Side-chain swaps in a minibinder for a bacterial PIN domain protein

Let's begin with the surface the binder covers. Our target is a bacterial PIN domain-containing protein, and the patch is mostly helical, with aromatic and aliphatic side chains alongside lysines, acidic residues and a loop histidine.

Here is the target: MSRYKVLVDSSVWIQYFKKGKLPILDRLIEENLICVNELILTELIPILKKQQHYVAIDSLNSLELIPLKIDWELIREYQFMNLKNGINKVGIPDLMILQQAIEEKMTLYTLDKHFELMNEIYNFELVGKS

And here is the starting minibinder, 88 residues long: MSEKEKEKRKKIREYLQKELEKLFDEYEKVIEERKGKLSEEEIENKNILYVFLFLAYYSMKRSDKVSDEKKEKLLLLFIEVLKEIIYN

The predicted pose of the binder on its target:
Amino acid sequence: MSRYKVLVDSSVWIQYFKKGKLPILDRLIEENLICVNELILTELIPILKKQQHYVAIDSLNSLELIPLKIDWELIREYQFMNLKNGINKVGIPDLMILQQAIEEKMTLYTLDKHFELMNEIYNFELVGKS
Amino acid sequence: MSEKEKEKRKKIREYLQKELEKLFDEYEKVIEERKGKLSEEEIENKNILYVFLFLAYYSMKRSDKVSDEKKEKLLLLFIEVLKEIIYN
């Protein structure tokens, strides 16, 4: 049986810290369906380290890590297609996440509206969308 | 360890799991009642500890690499830490 995996980006983790409870994320954690990548860890760990949240850092490091394999020509093509379709100011980190979600066929859990726009162009799944 | 002793330890772990899960369920209500007394930063720090205890618990629960004896010790620790987060 194949395992369904959800890539949970930093915007969701930050909201989780603010609220202490996100029902969808809670359920994904209970079912062992979440994963992270090095970019997400790099965005979260330095802040947690400054705050001395070492248990949080250990817990993040225990999550399933999906290696990033960046195709820079494809990243440039994604940005070109975005610009052609009126999608502007997408950062390079978001393009890396986009490539991984498409190539690894992972569902993406994010609060960033750019991914809603890109979902109209590219074939990948978003939590909360069909 | 005898089968009788193994069954007793299993029932203890099941009890501790239920107690811990009750504390997770109560967390939001108790922190909401204290919002007027805590700064946003204090609440966020508690939330960070809470959510990573929640994550650590489910990771431990599923792990084949953590012995049943160690799981029991961790459950006791998680309960004590979570009570400290909630009530202090």

Every structure and outcome here is computed, with nothing measured at the bench. We compare each variant with the parent, meaning the best design so far, and every swap is in the binder.

We start with R62->N in helix 2 and F78->Y in helix 3. The bottom line is greatly improved predicted binding. Arginine hydrogen-bonds to the target's backbone at I29 and E30; the shorter asparagine keeps the E30 bond and still rests against target N32. Position 78 makes no lasting contact either way. Nearby, binder L49 gains target V55, and binder Y58 gains target I29. These modest changes hardly explain so large a gain, and neither swap can take sole credit. Both carry forward.

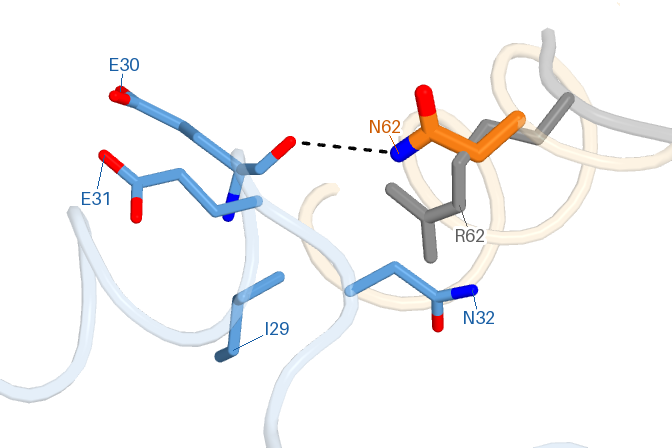
R62->N beside target I29, E30 and N32, with the old side chain gray, the new one orange and the target's residues blue. Only one of the repeated predictions is pictured each time, with dashes for its possible hydrogen bonds; the description keeps to bonds found in a majority of the models.

Under N47->H with F52->V, predicted affinity goes down. Binder N47 hydrogen-bonds to the target's backbone at F17 and K18, whereas histidine only grazes target K19. Binder F52 lies against target W13, F17, A56, S59 and L60, whereas valine reaches just V55 and A56. Either loss could matter, and we keep the parent.

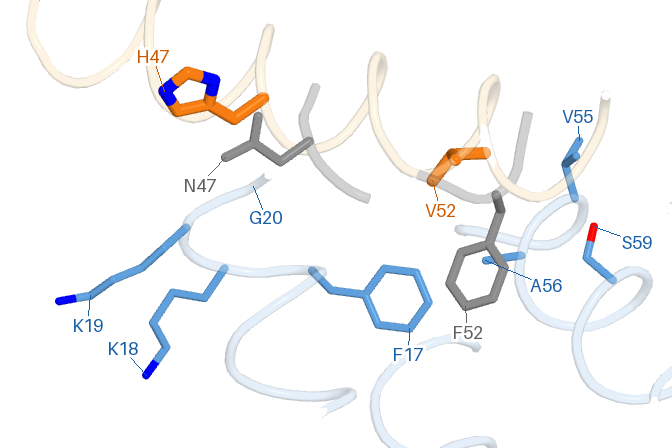
N47->H and F52->V, with target F17, K18, K19, V55 and A56.

According to the model, L53->I leaves binding essentially unaffected. Although this position is in helix 2, neither side chain holds a contact with the target, which probably explains the tolerance. Leucine stays.

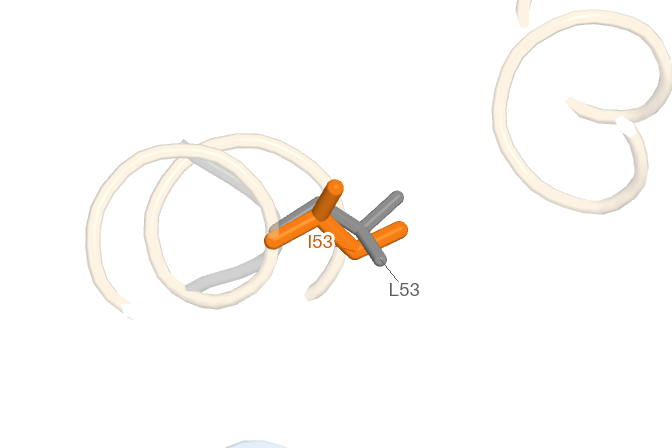
L53->I, with no target residue near enough to draw.

The thing to know about N62->D is that it leaves the predicted interaction about where it was. Aspartate gives up asparagine's bond to the backbone of target E30 and its contact with target N32, so these seem to contribute little. The parent stands.

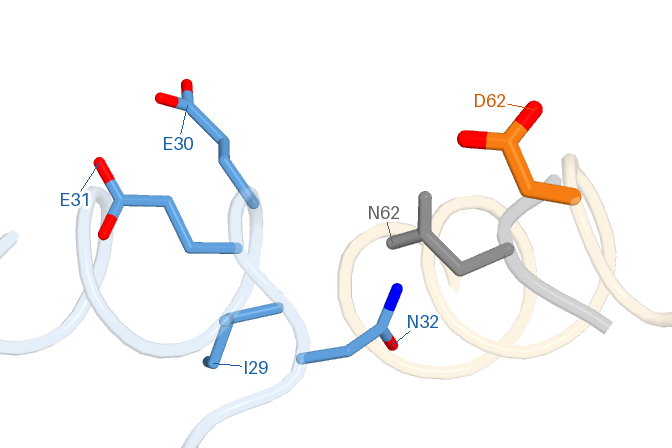
N62->D near target I29, E30 and N32.

Set against the parent, F52->Q roughly matches it in predicted binding. The ring's contacts with target W13, F17 and L60 disappear, but glutamine hydrogen-bonds to target H53 and the backbone of V55 and A56, while binder L55 picks up target W13. The new contacts plausibly offset the lost packing. We continue with phenylalanine.

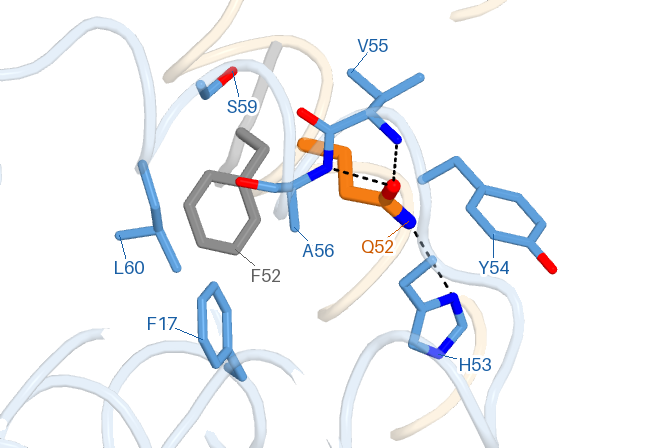
F52->Q among target F17, H53, V55, A56 and L60.

For I48->V, the prediction is weaker binding. Isoleucine touches target F17, L48 and H53; valine, one carbon smaller, no longer reaches that leucine. Binder F52 picks up the contact, apparently without making up the difference. Reach seems to matter here, and isoleucine stays.

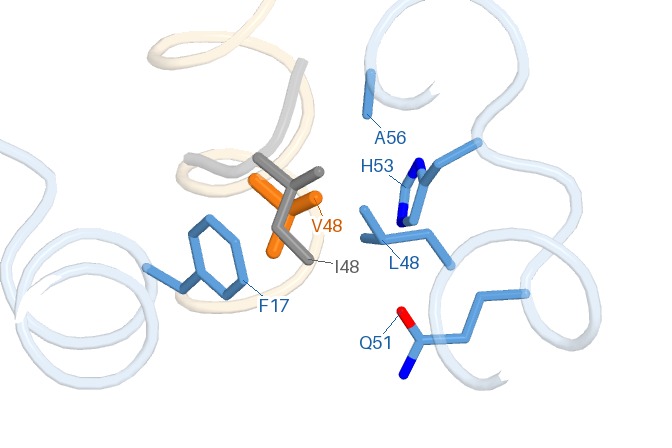
I48->V facing target F17, L48 and H53.

The bottom line on F52->K is poorer predicted binding. Lysine abandons the ring's hydrophobic contacts, merely brushes target H53, and the binder shifts on the surface. Neutral glutamine finds substitute hydrogen bonds here, but lysine finds none, and its charge is probably costly to bury. We keep the parent.

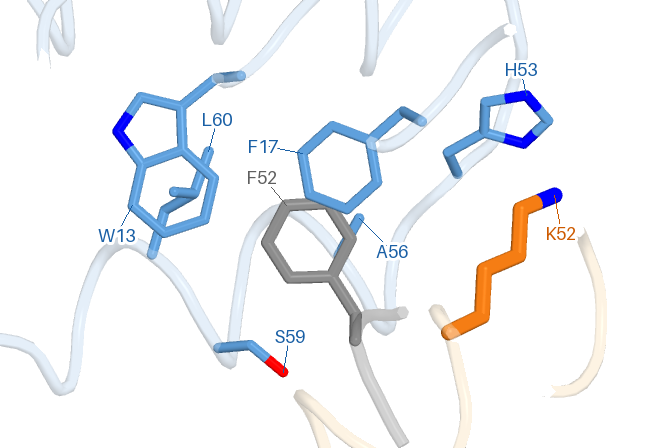
F52->K with target W13, F17, H53 and L60.

Under E44->W, predicted affinity holds about steady. Glutamate touches target F17; tryptophan adds target I14, K18 and Q51, including a hydrogen bond to Q51. The contacts don't explain why this brings no gain, but they remind us that covering more surface is no guarantee. Glutamate stays.

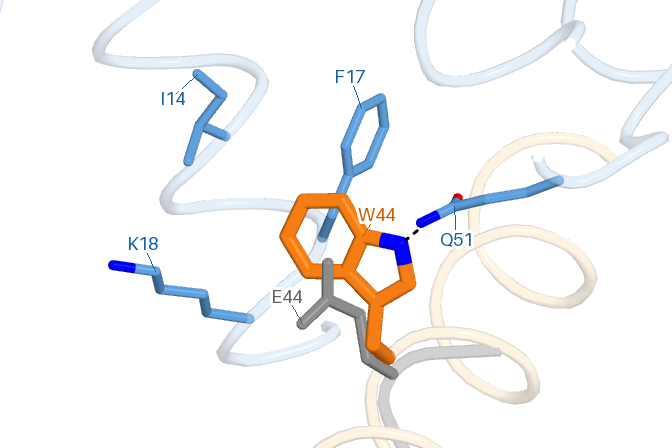
E44->W beside target I14, F17, K18 and Q51.

According to the model, E28->K increases binding. On helix 1, glutamate forms a salt bridge with target K21, and reversing the charge switches the partner to target D26. Binder E32 now meets target K21, and binder Y50 meets target Y16, although binder N47 loses its bond to the backbone of target K18. A likely reading is that helix 1 now complements both target charges. This variant becomes the parent.

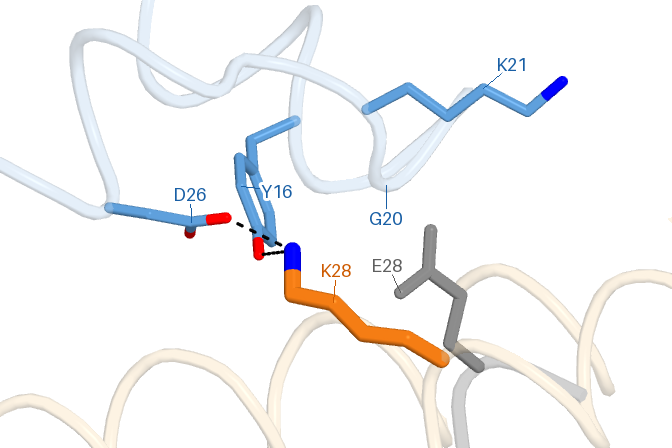
E28->K with target Y16, K21 and D26.

What to know about N62->D on this new parent is that it again leaves the predicted interaction much the same. Asparagine by now only skims target E30 and N32, so there seems little to lose when aspartate lets go. We retain asparagine.

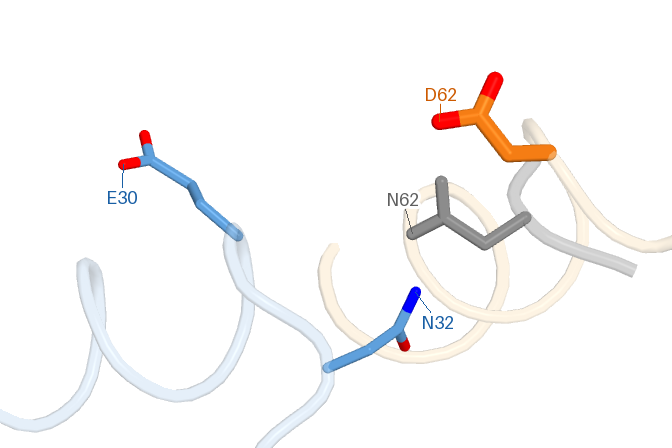
N62->D near target E30 and N32.

Against the parent, N45->D with F54->R comes out about level in predicted binding. Aspartate preserves asparagine's hydrogen bond to target H53. Phenylalanine lies across target D26, I29 and E30, while arginine forms salt bridges with both acids and leaves I29. That may be an even trade, since charged groups must shed water to pair. Neither swap is kept.

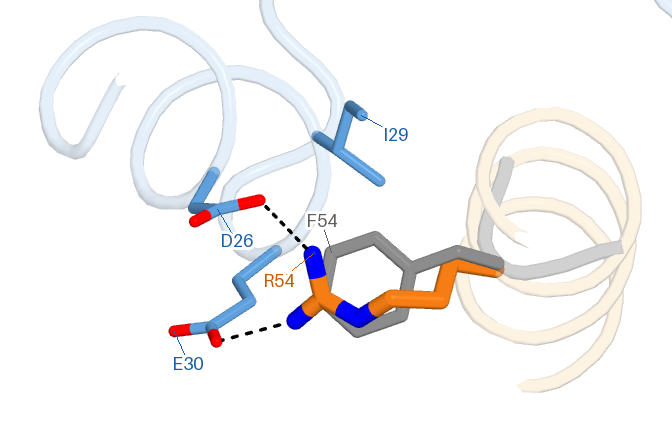
F54->R over target D26, I29 and E30.

For K35->W with V51->Y, the call is far weaker predicted binding. In the binder's loop, lysine grazes target K19, whereas tryptophan leans on target K21. Valine sits against target Y16 and F17; tyrosine keeps Y16, leaves F17, and reaches G20 and the backbone of K21. The binder shifts, and its N45 loses the bond to target H53. Added bulk may be displacing it, though we can't separate the swaps. Both are dropped.

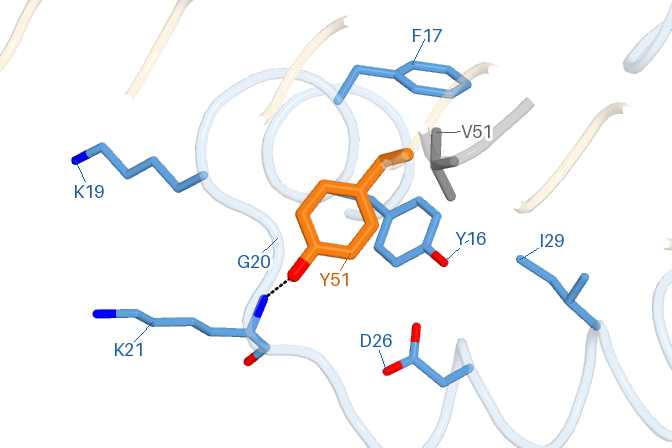
V51->Y among target Y16, F17, G20 and K21.

The bottom line on N45->D with V51->I is little change in predicted binding. Aspartate again holds target H53. Isoleucine keeps target Y16 and trades F17 for L25 and I29, suggesting room for a slightly larger aliphatic side chain. The parent stands.

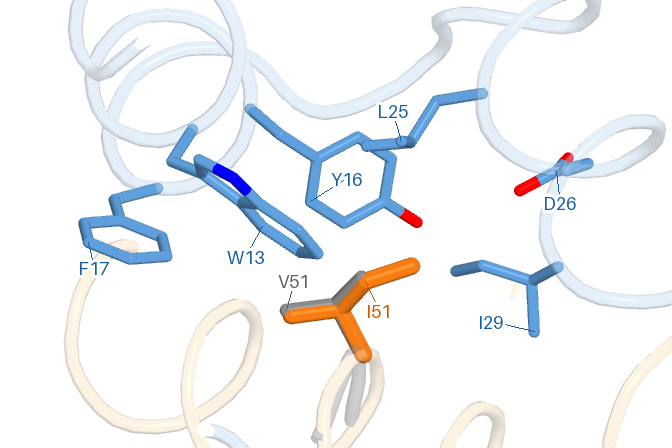
V51->I with target Y16, F17, L25 and I29.

Under K28->Y with I48->M, computed affinity falls. Tyrosine exchanges the salt bridge to target D26 for a hydrogen bond to target Y16 and contact with K21. Methionine keeps isoleucine's partners and adds target I47, but binder N45 loses target H53. The missing charge pair or the more flexible methionine could be responsible. We take neither.

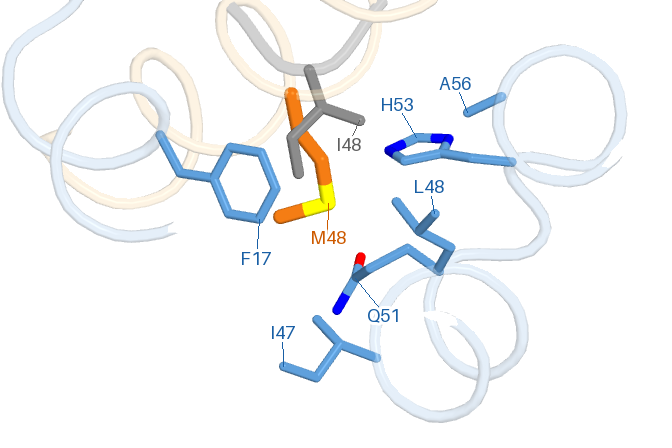
I48->M facing target F17, I47, L48 and H53.

According to the model, E44->G with S59->Y sharply decreases binding. Glycine retains only a trace of glutamate's contact with target F17. Serine at 59 brushes target N32, while tyrosine rests on target S62. Glycine may destabilize helix 2, or tyrosine may fit awkwardly; the contacts alone don't account for a drop this large. The parent stays.

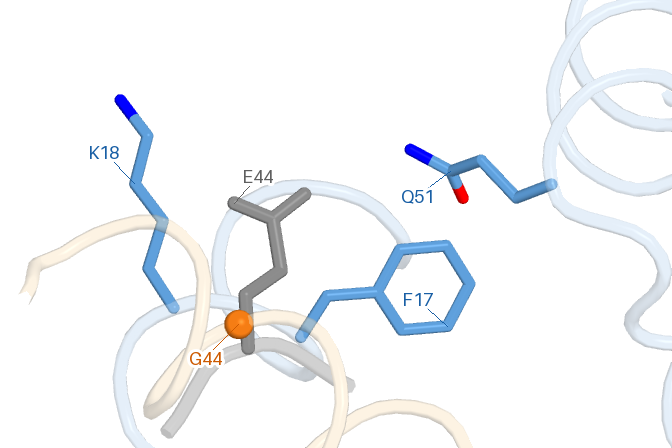
E44->G beside target F17, K18 and Q51.

The thing to know about L49->T with L55->A is that the pair strengthens the predicted interaction. Leucine at 49 has no lasting contact, and threonine just grazes target H53. Alanine at 55 keeps target I29 and L63 but releases target S59, as does binder F52. Binder A56 takes up that serine, and binder V51 reaches target W13. Smaller side chains may let the helix settle more comfortably, though the credit belongs to the pair. Both are kept.

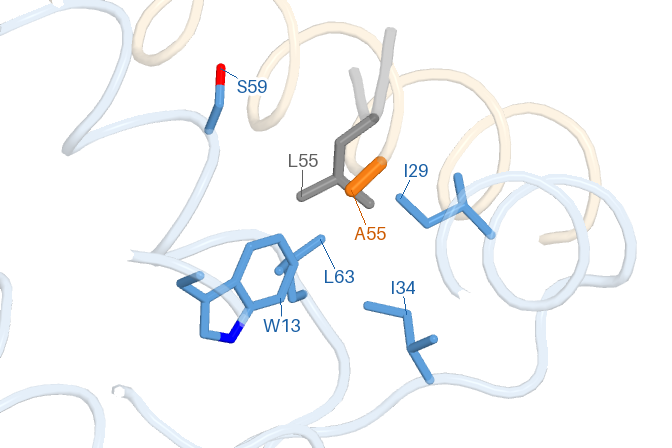
L55->A with target W13, I29, S59 and L63.

That gives us the best design of the series, predicted to bind far better than the start. It carries E28->K, L49->T, L55->A, R62->N and F78->Y.

Its sequence is: MSEKEKEKRKKIREYLQKELEKLFDEYKKVIEERKGKLSEEEIENKNITYVFLFAAYYSMKNSDKVSDEKKEKLLLLYIEVLKEIIYN

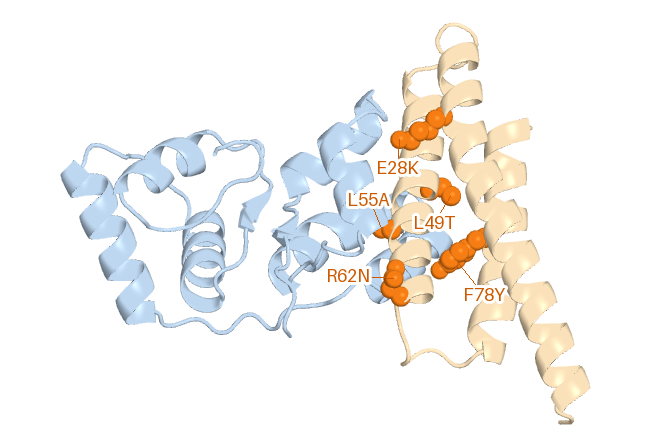
The whole final complex, with the target pale blue, the binder pale orange and side chains that differ from the start as orange spheres.

So what does this target want? The predictions favor a binder whose helix 2 lays I48, V51 and F52 against the target's hydrophobic patch around W13, Y16, F17 and L48. They favor isoleucine's reach at 48 and a compact aliphatic residue at 51, while 52 accepts either phenylalanine or a hydrogen-bonding glutamine. Alongside these, they prefer threonine at 49 and alanine at 55, taken together, to the leucines.

Around that core, the predictions favor lysine at binder position 28 to meet target D26, with binder E32 meeting target K21. Binder N47 bonds to the target's backbone, and either asparagine or aspartate at 45 holds target H53. Position 54 appears to accept phenylalanine or arginine. Binder N62 and Y78 are favored as a pair, although aspartate does about as well at 62.

The swaps to avoid, on these predictions, are valine at 48 and lysine at 52. Four combinations also fare poorly, with the blame unresolved: N47->H with F52->V, K28->Y with I48->M, and especially K35->W with V51->Y and E44->G with S59->Y.